Redesigning a nanobody against a non-heme chloroperoxidase

The target is a non-heme chloroperoxidase from Flavobacteriaceae: MIILAVPPDDLFKGMENGIKNDRAGFLKGFGSGFVNYEENKERISQAQLDYNFQIALDASPKGTLDCINAFGRTDLRDALKKIDVPTLFIHGDTDNIVPIEPSSKQGHSIVKDSKLEIIKDAPHGLYVTHKDEVNKILLDFIK

The starting nanobody, numbered sequentially rather than by an antibody scheme: QVQLQESGGGLVQPGGSLRLSCAASGTPFSLNSLGWYRQAPGKERELVASIFVLGYTYYAESVEGRFTISRDNVKNTLYLQMNSLKPEDTAMYYCRDYRYKSWGQGTQVTVSS

Backbone model:
Amino acid sequence: MIILAVPPDDLFKGMENGIKNDRAGFLKGFGSGFVNYEENKERISQAQLDYNFQIALDASPKGTLDCINAFGRTDLRDALKKIDVPTLFIHGDTDNIVPIEPSSKQGHSIVKDSKLEIIKDAPHGLYVTHKDEVNKILLDFIK
Amino acid sequence: QVQLQESGGGLVQPGGSLRLSCAASGTPFSLNSLGWYRQAPGKERELVASIFVLGYTYYAESVEGRFTISRDNVKNTLYLQMNSLKPEDTAMYYCRDYRYKSWGQGTQVTVSS
């Protein structure tokens, strides 16, 4: 994932406000968007969505924000140029959490010996919703 | 049923500023990552800026430091503040909702002396 660093205040402000106002509501909306639940109801059960929501509620809000801040401040473009092994990018073209164009498509354009496998209509949580497709792609790549 | 409508384009002198807006219906922007793209005559459509649902932003190198993407979740509107405009910024500008692969109709920005 290739994301230019953002100022820490801008990064945390939207999440902080959502968590302060209604943490459960915020996490539920985020979890639904993680798998594009409305478009993938036949691929992921409500029980799985509820389970993931409970796990998110148990996570430290401070620890989560600190990891996101550290993650978002890293420009990996120069490191990607140094990769000289076969590399696979798997991305959904409806990924609502990390859009494909500023991320996997940029990485694919930088890493010389790489493949980009796009799963049509797949969300960010594509290994949950599209696990058979992901598994086939992975097996094909390692063979 | 997602509809996107851009506005705020126009003719401006080099060094000037414009603010583009994109209003949405059929989806709450607060749950979606969004982007601005542009297409100059004779060129392919290119990514200008993205704002992620988690608040991260991405800017193309050619606009970094001059353009600012933002959104107002109450108004369900995406913005692009364009400062220090150059003739090379002349293009049709489109907003995009990444969840639904939706595009607006575009708004023309012309920067000319």
């Amino acid at each position: 994932m290739i994301i230019l660093a953002v100022p820490p205040d801008d990064l945390f402000k939207g999440m902080e406000n959502g968590i302060k106002n209604d943490r459960a509501g915020f996490l539920k909306g985020f979890g639904s968007g993680f798998v594009n639940y409305e478009e993938n109801k036949e691929r992921i059960s409500q029980a799985q969505l509820d389970y993931n929501f409970q796990i998110a509620l148990d996570a430290s809000p401070k620890g989560t924000l600190d990891c996101i801040n550290a993650f978002g401040r890293t420009d990996l473009r120069d490191a990607l140029k140094k990769i000289d092994v076969p590399t696979l990018f798997i991305h959904g073209d409806t990924d609502n959490i990390v859009p494909i164009e500023p991320s996997s498509k940029q990485g694919h354009s930088i890493v010389k010996d790489s493949k980009l496998e796009i799963i049509k209509d797949a969300p960010h949580g594509l290994y949950v919703t599209h696990k058979d497709e992901v598994n086939k792609i992975l097996l094909d790549f390692i063979k | 049923q997602v509809q996107l409508q851009e506005s705020g384009g126009g003719l401006v002198q080099p060094g000037g500023s414009l603010r583009l807006s994109c209003a949405a219906s059929g989806t709450p922007f607060s749950l979606n990552s969004l982007g601005w793209y542009r297409q100059a005559p004779g060129k392919e459509r290119e990514l200008v800026a993205s704002i992620f649902v988690l608040g991260y932003t991405y800017y193309a190198e050619s606009v970094e430091g001059r353009f600012t993407i933002s959104r107002d979740n109450v108004k369900n509107t995406l913005y692009l503040q364009m400062n220090s405009l150059k003739p090379e910024d002349t293009a049709m500008y489109y907003c995009r909702d990444y969840r639904y692969k939706s595009w607006g109709q575009g708004t023309q920005v012309t920067v000319s002396s």

Every structure here, and every verdict on whether a change helps or hurts binding, is computed rather than measured.

The first design changes the nanobody by L31I/Y98N/K101P. The backbone of L31 hydrogen-bonds to target N96, Y98 rests on target P99, and K101 forms salt bridges with target D93 and D121. The combination is computed to be strongly unfavorable. No reliable pose emerges, though losing an aromatic ring and adding a rigid proline could both disturb CDR3.

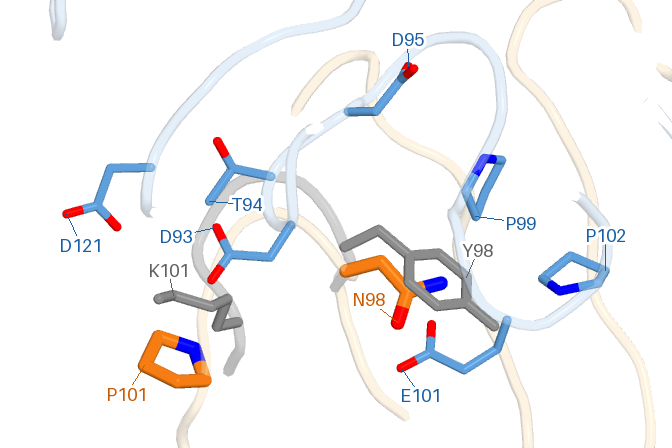
K101P and Y98N laid onto the parent's pose, with old side chains gray, new ones orange, and target residues including D93, P99 and D121 blue. Throughout, dashed lines are the polar contacts of just the one model drawn; some don't hold up in repeat predictions, and the text doesn't count them.

Next comes S33N/Y58W/K101A. In CDR1, S33 hydrogen-bonds with target N96; in CDR2, Y58 lies against target P102; and K101 supplies the salt bridges. This is computed to be highly unfavorable, and the binder's placement is uncertain. Asparagine may be too large for the serine's spot.

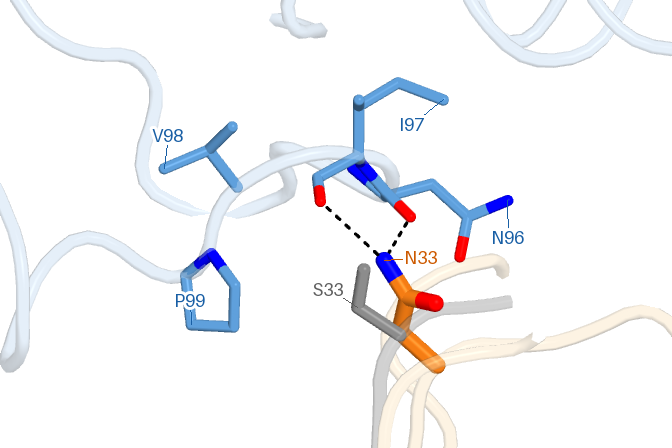
S33N beside target N96, I97, V98 and P99.

S33I/Y59W/K101H revisits that serine and lysine and also changes Y59, which only grazes target L4. The computed effect is very unfavorable, with no dependable structure to inspect. Isoleucine adds bulk and lacks a hydroxyl, possibly a poor match beside target N96.

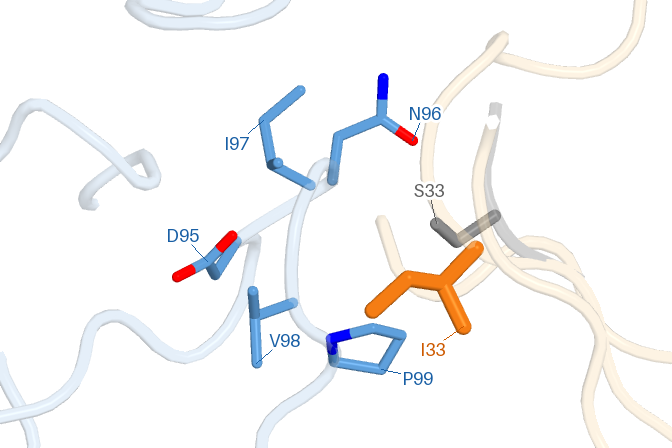
S33I laid onto the parent's pose, near target D95 through P99.

F52L/Y56L/K101R replaces two CDR2 rings and keeps the positive charge at 101. F52 touches target I3, V98, P99 and P102, while Y56 meets target I3, I68 and G72. The design is computed to be strongly unfavorable and cannot be placed with confidence. The leucines may cover too little of this largely nonpolar surface.

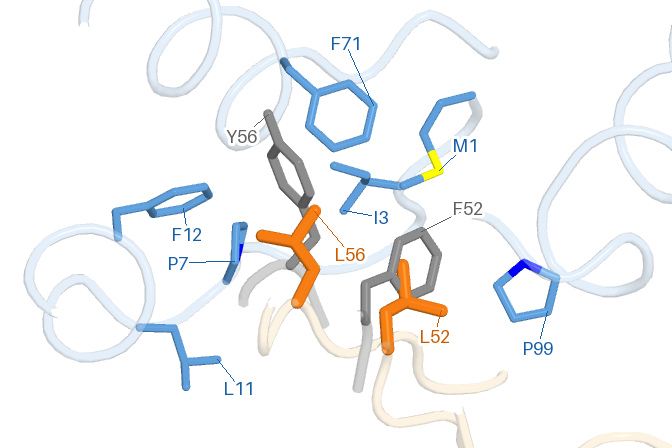
F52L and Y56L, with target I3, L11, F12, F71 and P99.

L31N/S50N/Y58L alters L31, whose backbone bonds to target N96, and two neighbors of target P102: S50 brushes it and Y58 leans on it. The prediction is markedly unfavorable. The pose is unresolved, so it is only a guess that the proline prefers a flat ring at binder position 58.

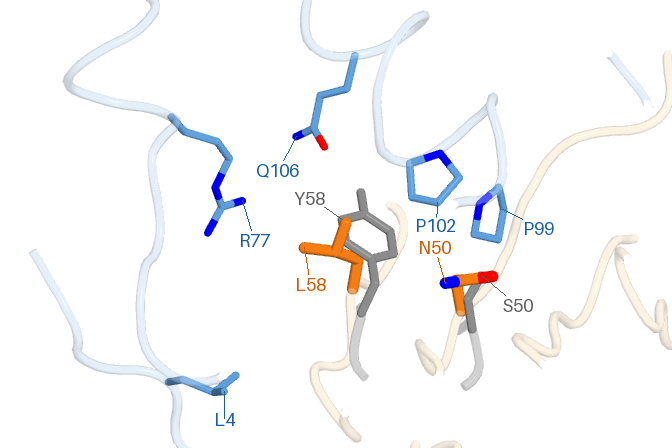
Y58L and S50N near target L4, P99, P102 and Q106.

F52W/T57V/K101N enlarges the ring against target V98, P99 and P102, changes a threonine that skims target I3 and L4, and removes the salt-bridging lysine. It is computed to be favorable and replaces the starting nanobody as the parent. W52 keeps the valine and proline contacts and reaches target F71, V57 meets target P8, and N101 only brushes target D93 and T94. Better nonpolar packing plausibly explains the gain. The lysine's salt bridges are dispensable here, which cautions against blaming earlier losses on their removal.

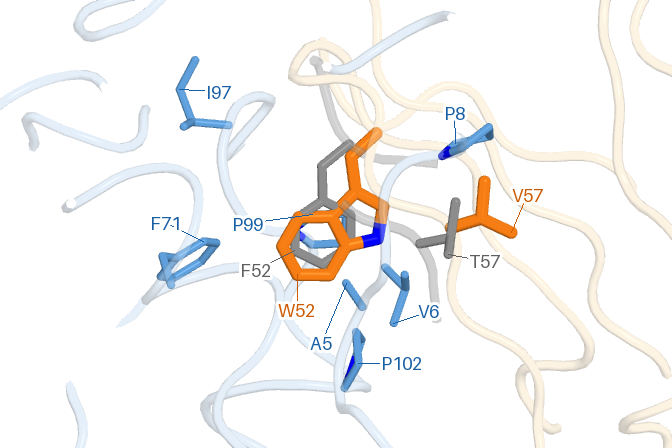
F52W and T57V, with target P8, F71, P99 and P102.

The next design is N32S/L54Y/Y56G. N32 lightly touches target N96, and L54 sits against target M15 and F30. Y56 now contacts target P7, F71 and G72 and hydrogen-bonds to the backbone of target I68. The changes are computed to be favorable, and all three carry forward. In a shifted pose, Y54 nestles among target M15, F26, F30 and I97, and its backbone bonds to that of target K13 and G14. S32 and G56 make little contact, and W52 leaves target F71. The larger ring probably fills the hydrophobic patch better, while glycine may give CDR2 room to settle.

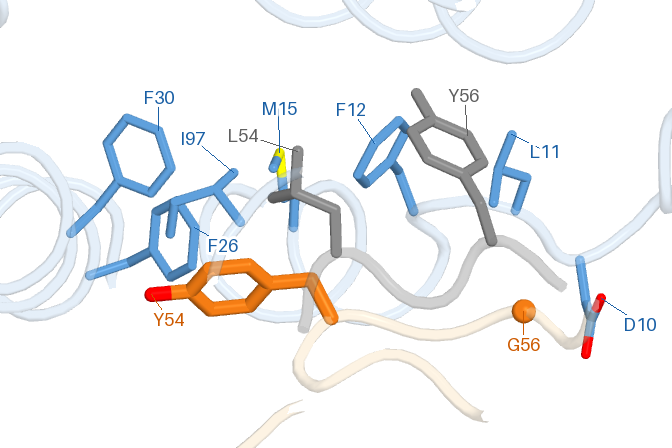
L54Y and Y56G, with target L11, M15, F26, F30 and I97.

S32N/G55N/G56R restores the asparagine near target N96 and replaces two glycines that skim target D10 and L11. The result is computed to be strongly unfavorable. R56 reaches target L4 and L11, N32 remains peripheral, and N55 finds no lasting partner. Y54 loses target I97. Despite new CDR3 bonds to target E39, giving up the compact glycine pair seems costly.

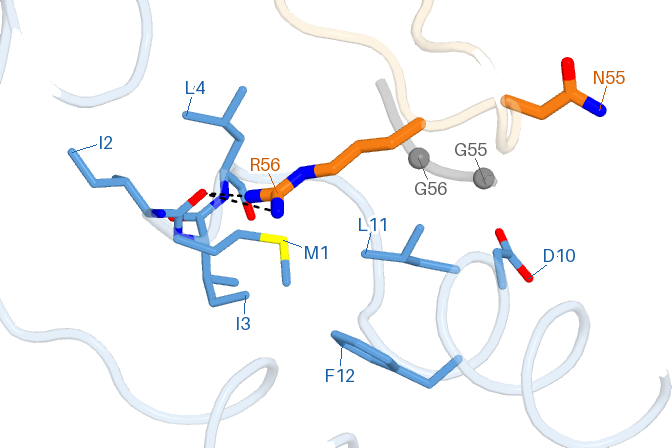
G55N and G56R near target L4, D10, L11 and F12.

In P28T/R99K/Y100F, the CDR1 proline has no stable target contact, R99 lies against target N96 and bonds to it through its backbone, and Y100 rests on target E39. This design is computed to be favorable and becomes the parent. K99 keeps the arginine's contacts and adds a backbone hydrogen bond to target N36. F100 stays on target E39, T28 remains unengaged, and Y54 now presses against target G14. A better-seated CDR3 backbone may be responsible, though no single change can take the credit.

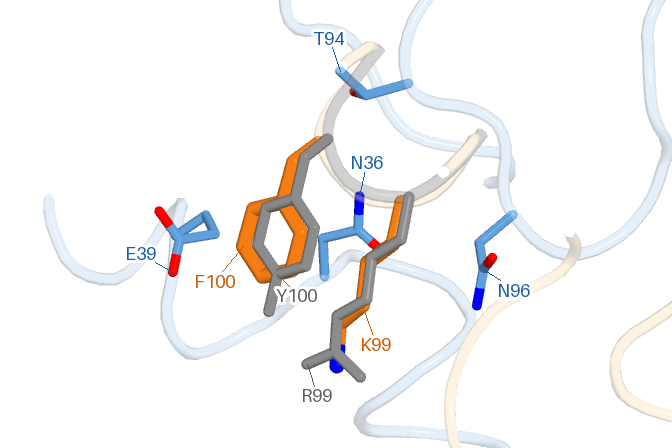
R99K and Y100F beside target N36, E39, T94 and N96.

Y54F/R96V/F100M removes the hydroxyl from the ring in the hydrophobic patch and replaces the ring on target E39. It also changes binder R96, which pairs with target E101 and bonds to the backbone of target D93. The computed outcome is highly unfavorable. F54 keeps its hydrophobic neighbors but loses target G14, M100 still meets target E39, and V96 holds nothing steadily. The lost salt bridge is a likely contributor.

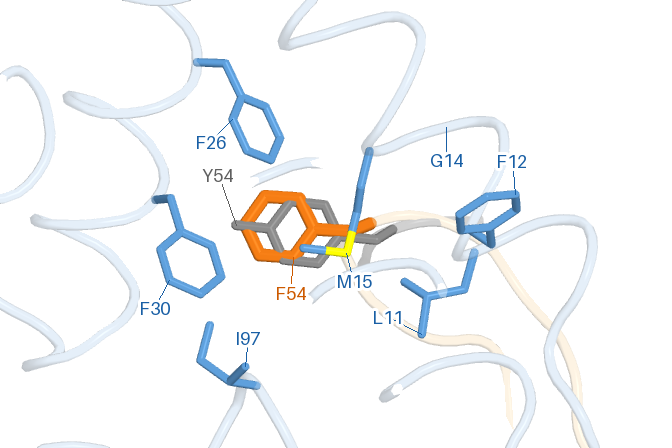
Y54F among target G14, M15, F26, F30 and I97.

S33Q/G56L/Y98F changes the serine bonded to target N96, the glycine near target L11, and a tyrosine that now both covers target P99 and hydrogen-bonds to target E101. It is computed to be very unfavorable. Q33 adds a bond to the backbone of target I97 and L56 meets target P7 and L11, but F98 cannot bond to target E101. The pose shifts, and W52 loses target L11, F12 and P102. The larger side chains may gain their contacts by displacing more valuable ones.

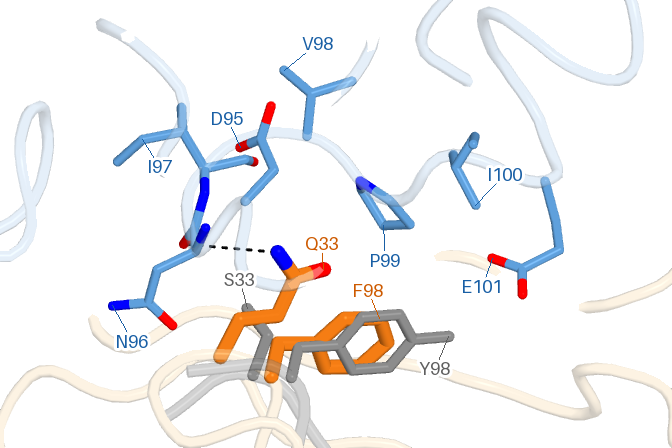
S33Q and Y98F, with target N96, I97, P99 and E101.

W52F/G56Y/K99R restores three starting residues. In the parent, W52 spans target L11, F12, V98, P99 and P102, G56 grazes target D10 and L11, and the K99 backbone bonds to target N36 and N96. The reversal is computed to be strongly unfavorable. The binder moves, leaving F52 against target N96 through P99 and Y56 on target L11. R99 gains a salt bridge to target E39 but loses the backbone bonds, and Y98 lets go of target P99 and E101. The new charge pair apparently cannot compensate.

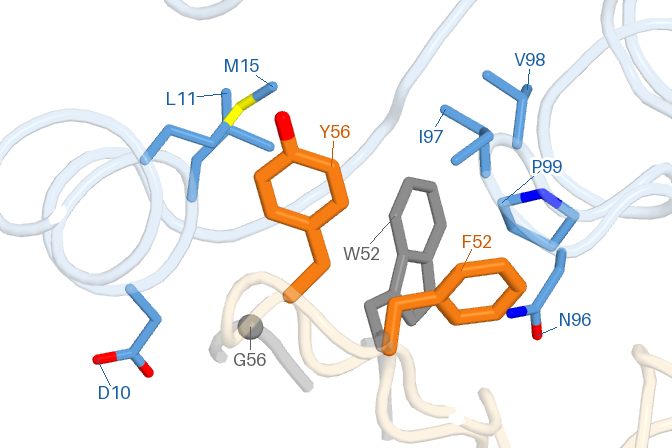
W52F and G56Y near target L11, N96, I97, V98 and P99.

W52F/G56Y/Y58W repeats the two CDR2 reversals and enlarges the ring on target P102. The prediction is again very unfavorable. F52 holds only target P99 and P102, Y56 meets target P7, P8 and L11, and W58 gains no new partner. Y54 loses target G14 and F26, suggesting that its fit depends on its neighbors in the loop.

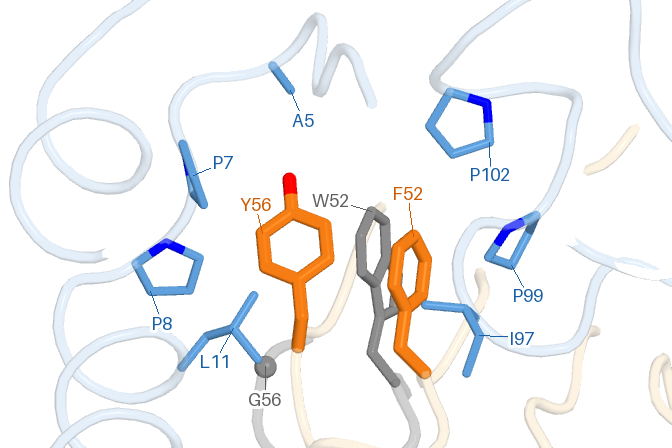
W52F and G56Y, with target P7, P8, L11, P99 and P102.

G56Y/Y98V/K99I changes the glycine by target L11, the tyrosine on target P99 and E101, and the lysine at target N36 and N96. Computed to be highly unfavorable, it yields no trustworthy pose. Valine and isoleucine both branch next to the backbone and might distort CDR3, but there are no contacts to confirm this.

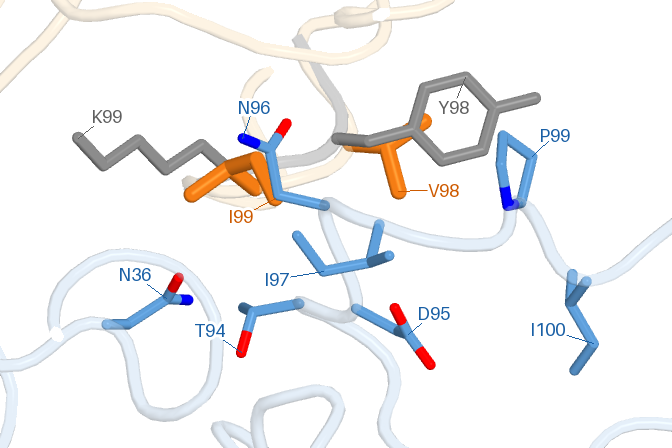
Y98V and K99I laid onto the parent's pose, near target N36, N96 and P99.

G56N/V57L/Y98Q replaces the same tyrosine and two residues that lightly touch target L11. The set is computed to be strongly unfavorable. Q98 stays on target P99 but trades target E101 for bonds to the backbone of target D93 and D95. N56 contacts target L11, and L57 disengages. W52 loses target F12 and Y54 loses target G14, so a disturbed CDR2 may share the blame.

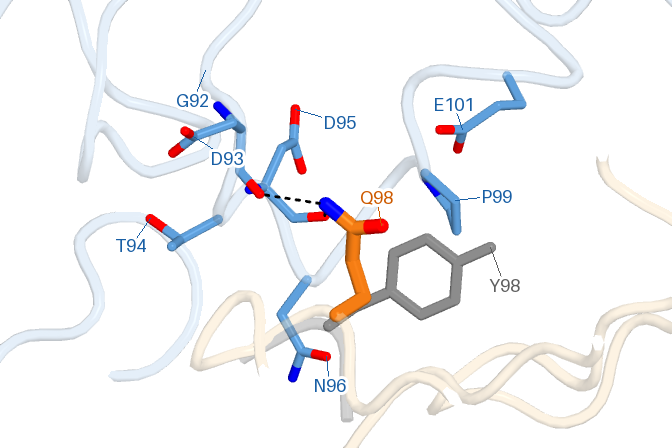
Y98Q beside target D93, D95, P99 and E101.

Y54W/Y98T/F100K changes three rings: one in the patch around target M15, one on target P99, and one on target E39. The computed effect is unfavorable. W54 gains target L11, F12 and a bond to the I97 backbone, but gives up target G14, F26 and F30. T98 touches target T94 instead of the proline, and K100 forms a salt bridge with target E39. Tryptophan may be too large to sit where tyrosine does.

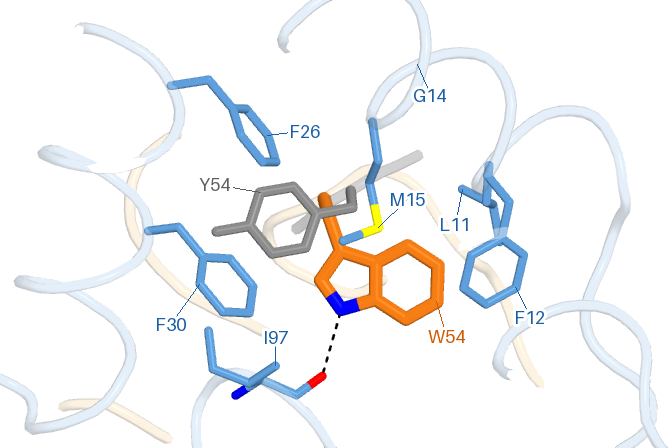
Y54W among target L11, F12, M15, F26, F30 and I97.

Y58F/Y98K/F100W alters the rings resting on target P102, P99 and E39, respectively. It is computed to be markedly unfavorable, and the binding geometry is uncertain. Lysine could in principle pair with target E101, but may be a poor substitute for a ring over the proline.

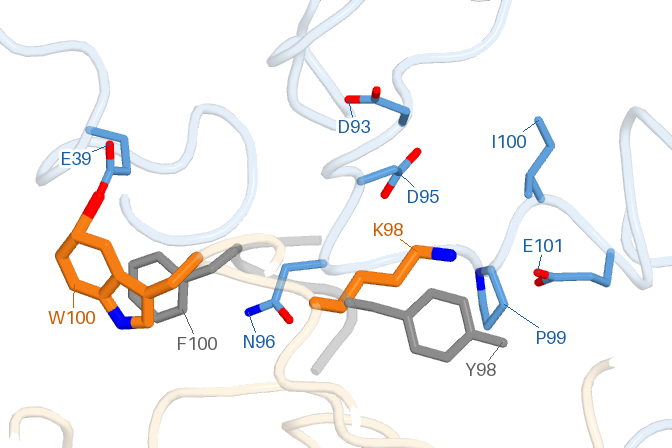
Y98K and F100W near target E39, N96, P99 and E101.

The best design combines F52W/T57V/K101N, N32S/L54Y/Y56G and P28T/R99K/Y100F. It is computed to be far more favorable than the start, with a confidently predicted interface.

Its sequence is: QVQLQESGGGLVQPGGSLRLSCAASGTTFSLSSLGWYRQAPGKERELVASIWVYGGVYYAESVEGRFTISRDNVKNTLYLQMNSLKPEDTAMYYCRDYKFNSWGQGTQVTVSS

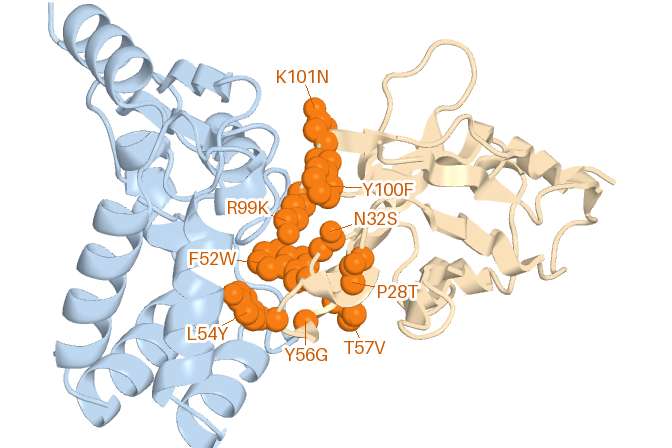
The final complex, with the target pale blue, the binder pale orange, and side chains that differ from the start as orange spheres.

For this target, the predictions favor an aromatic CDR2 on the binder: W52 spanning target L11, F12, V98, P99 and P102; Y54 against target M15, F26, F30 and I97; and Y58 on target P102. They also favor glycines at binder positions 55 and 56. Every design that puts a side chain back at 56 fares much worse.

Around target N96, they favor backbone hydrogen bonds from binder L31, S33 and K99, with position 33 kept small. Target E101 is best served by a salt bridge from binder R96 and hydrogen bonds from framework Y37 and from Y98, whose ring also covers target P99. Binder F100 and N101 complete the interface at target E39 and D93.

The predictions argue against shrinking W52, replacing Y54, R96 or Y98, and trading packing and backbone bonds for a salt bridge to target E39. Because the changes always come in threes, each of these preferences is an inference from combinations.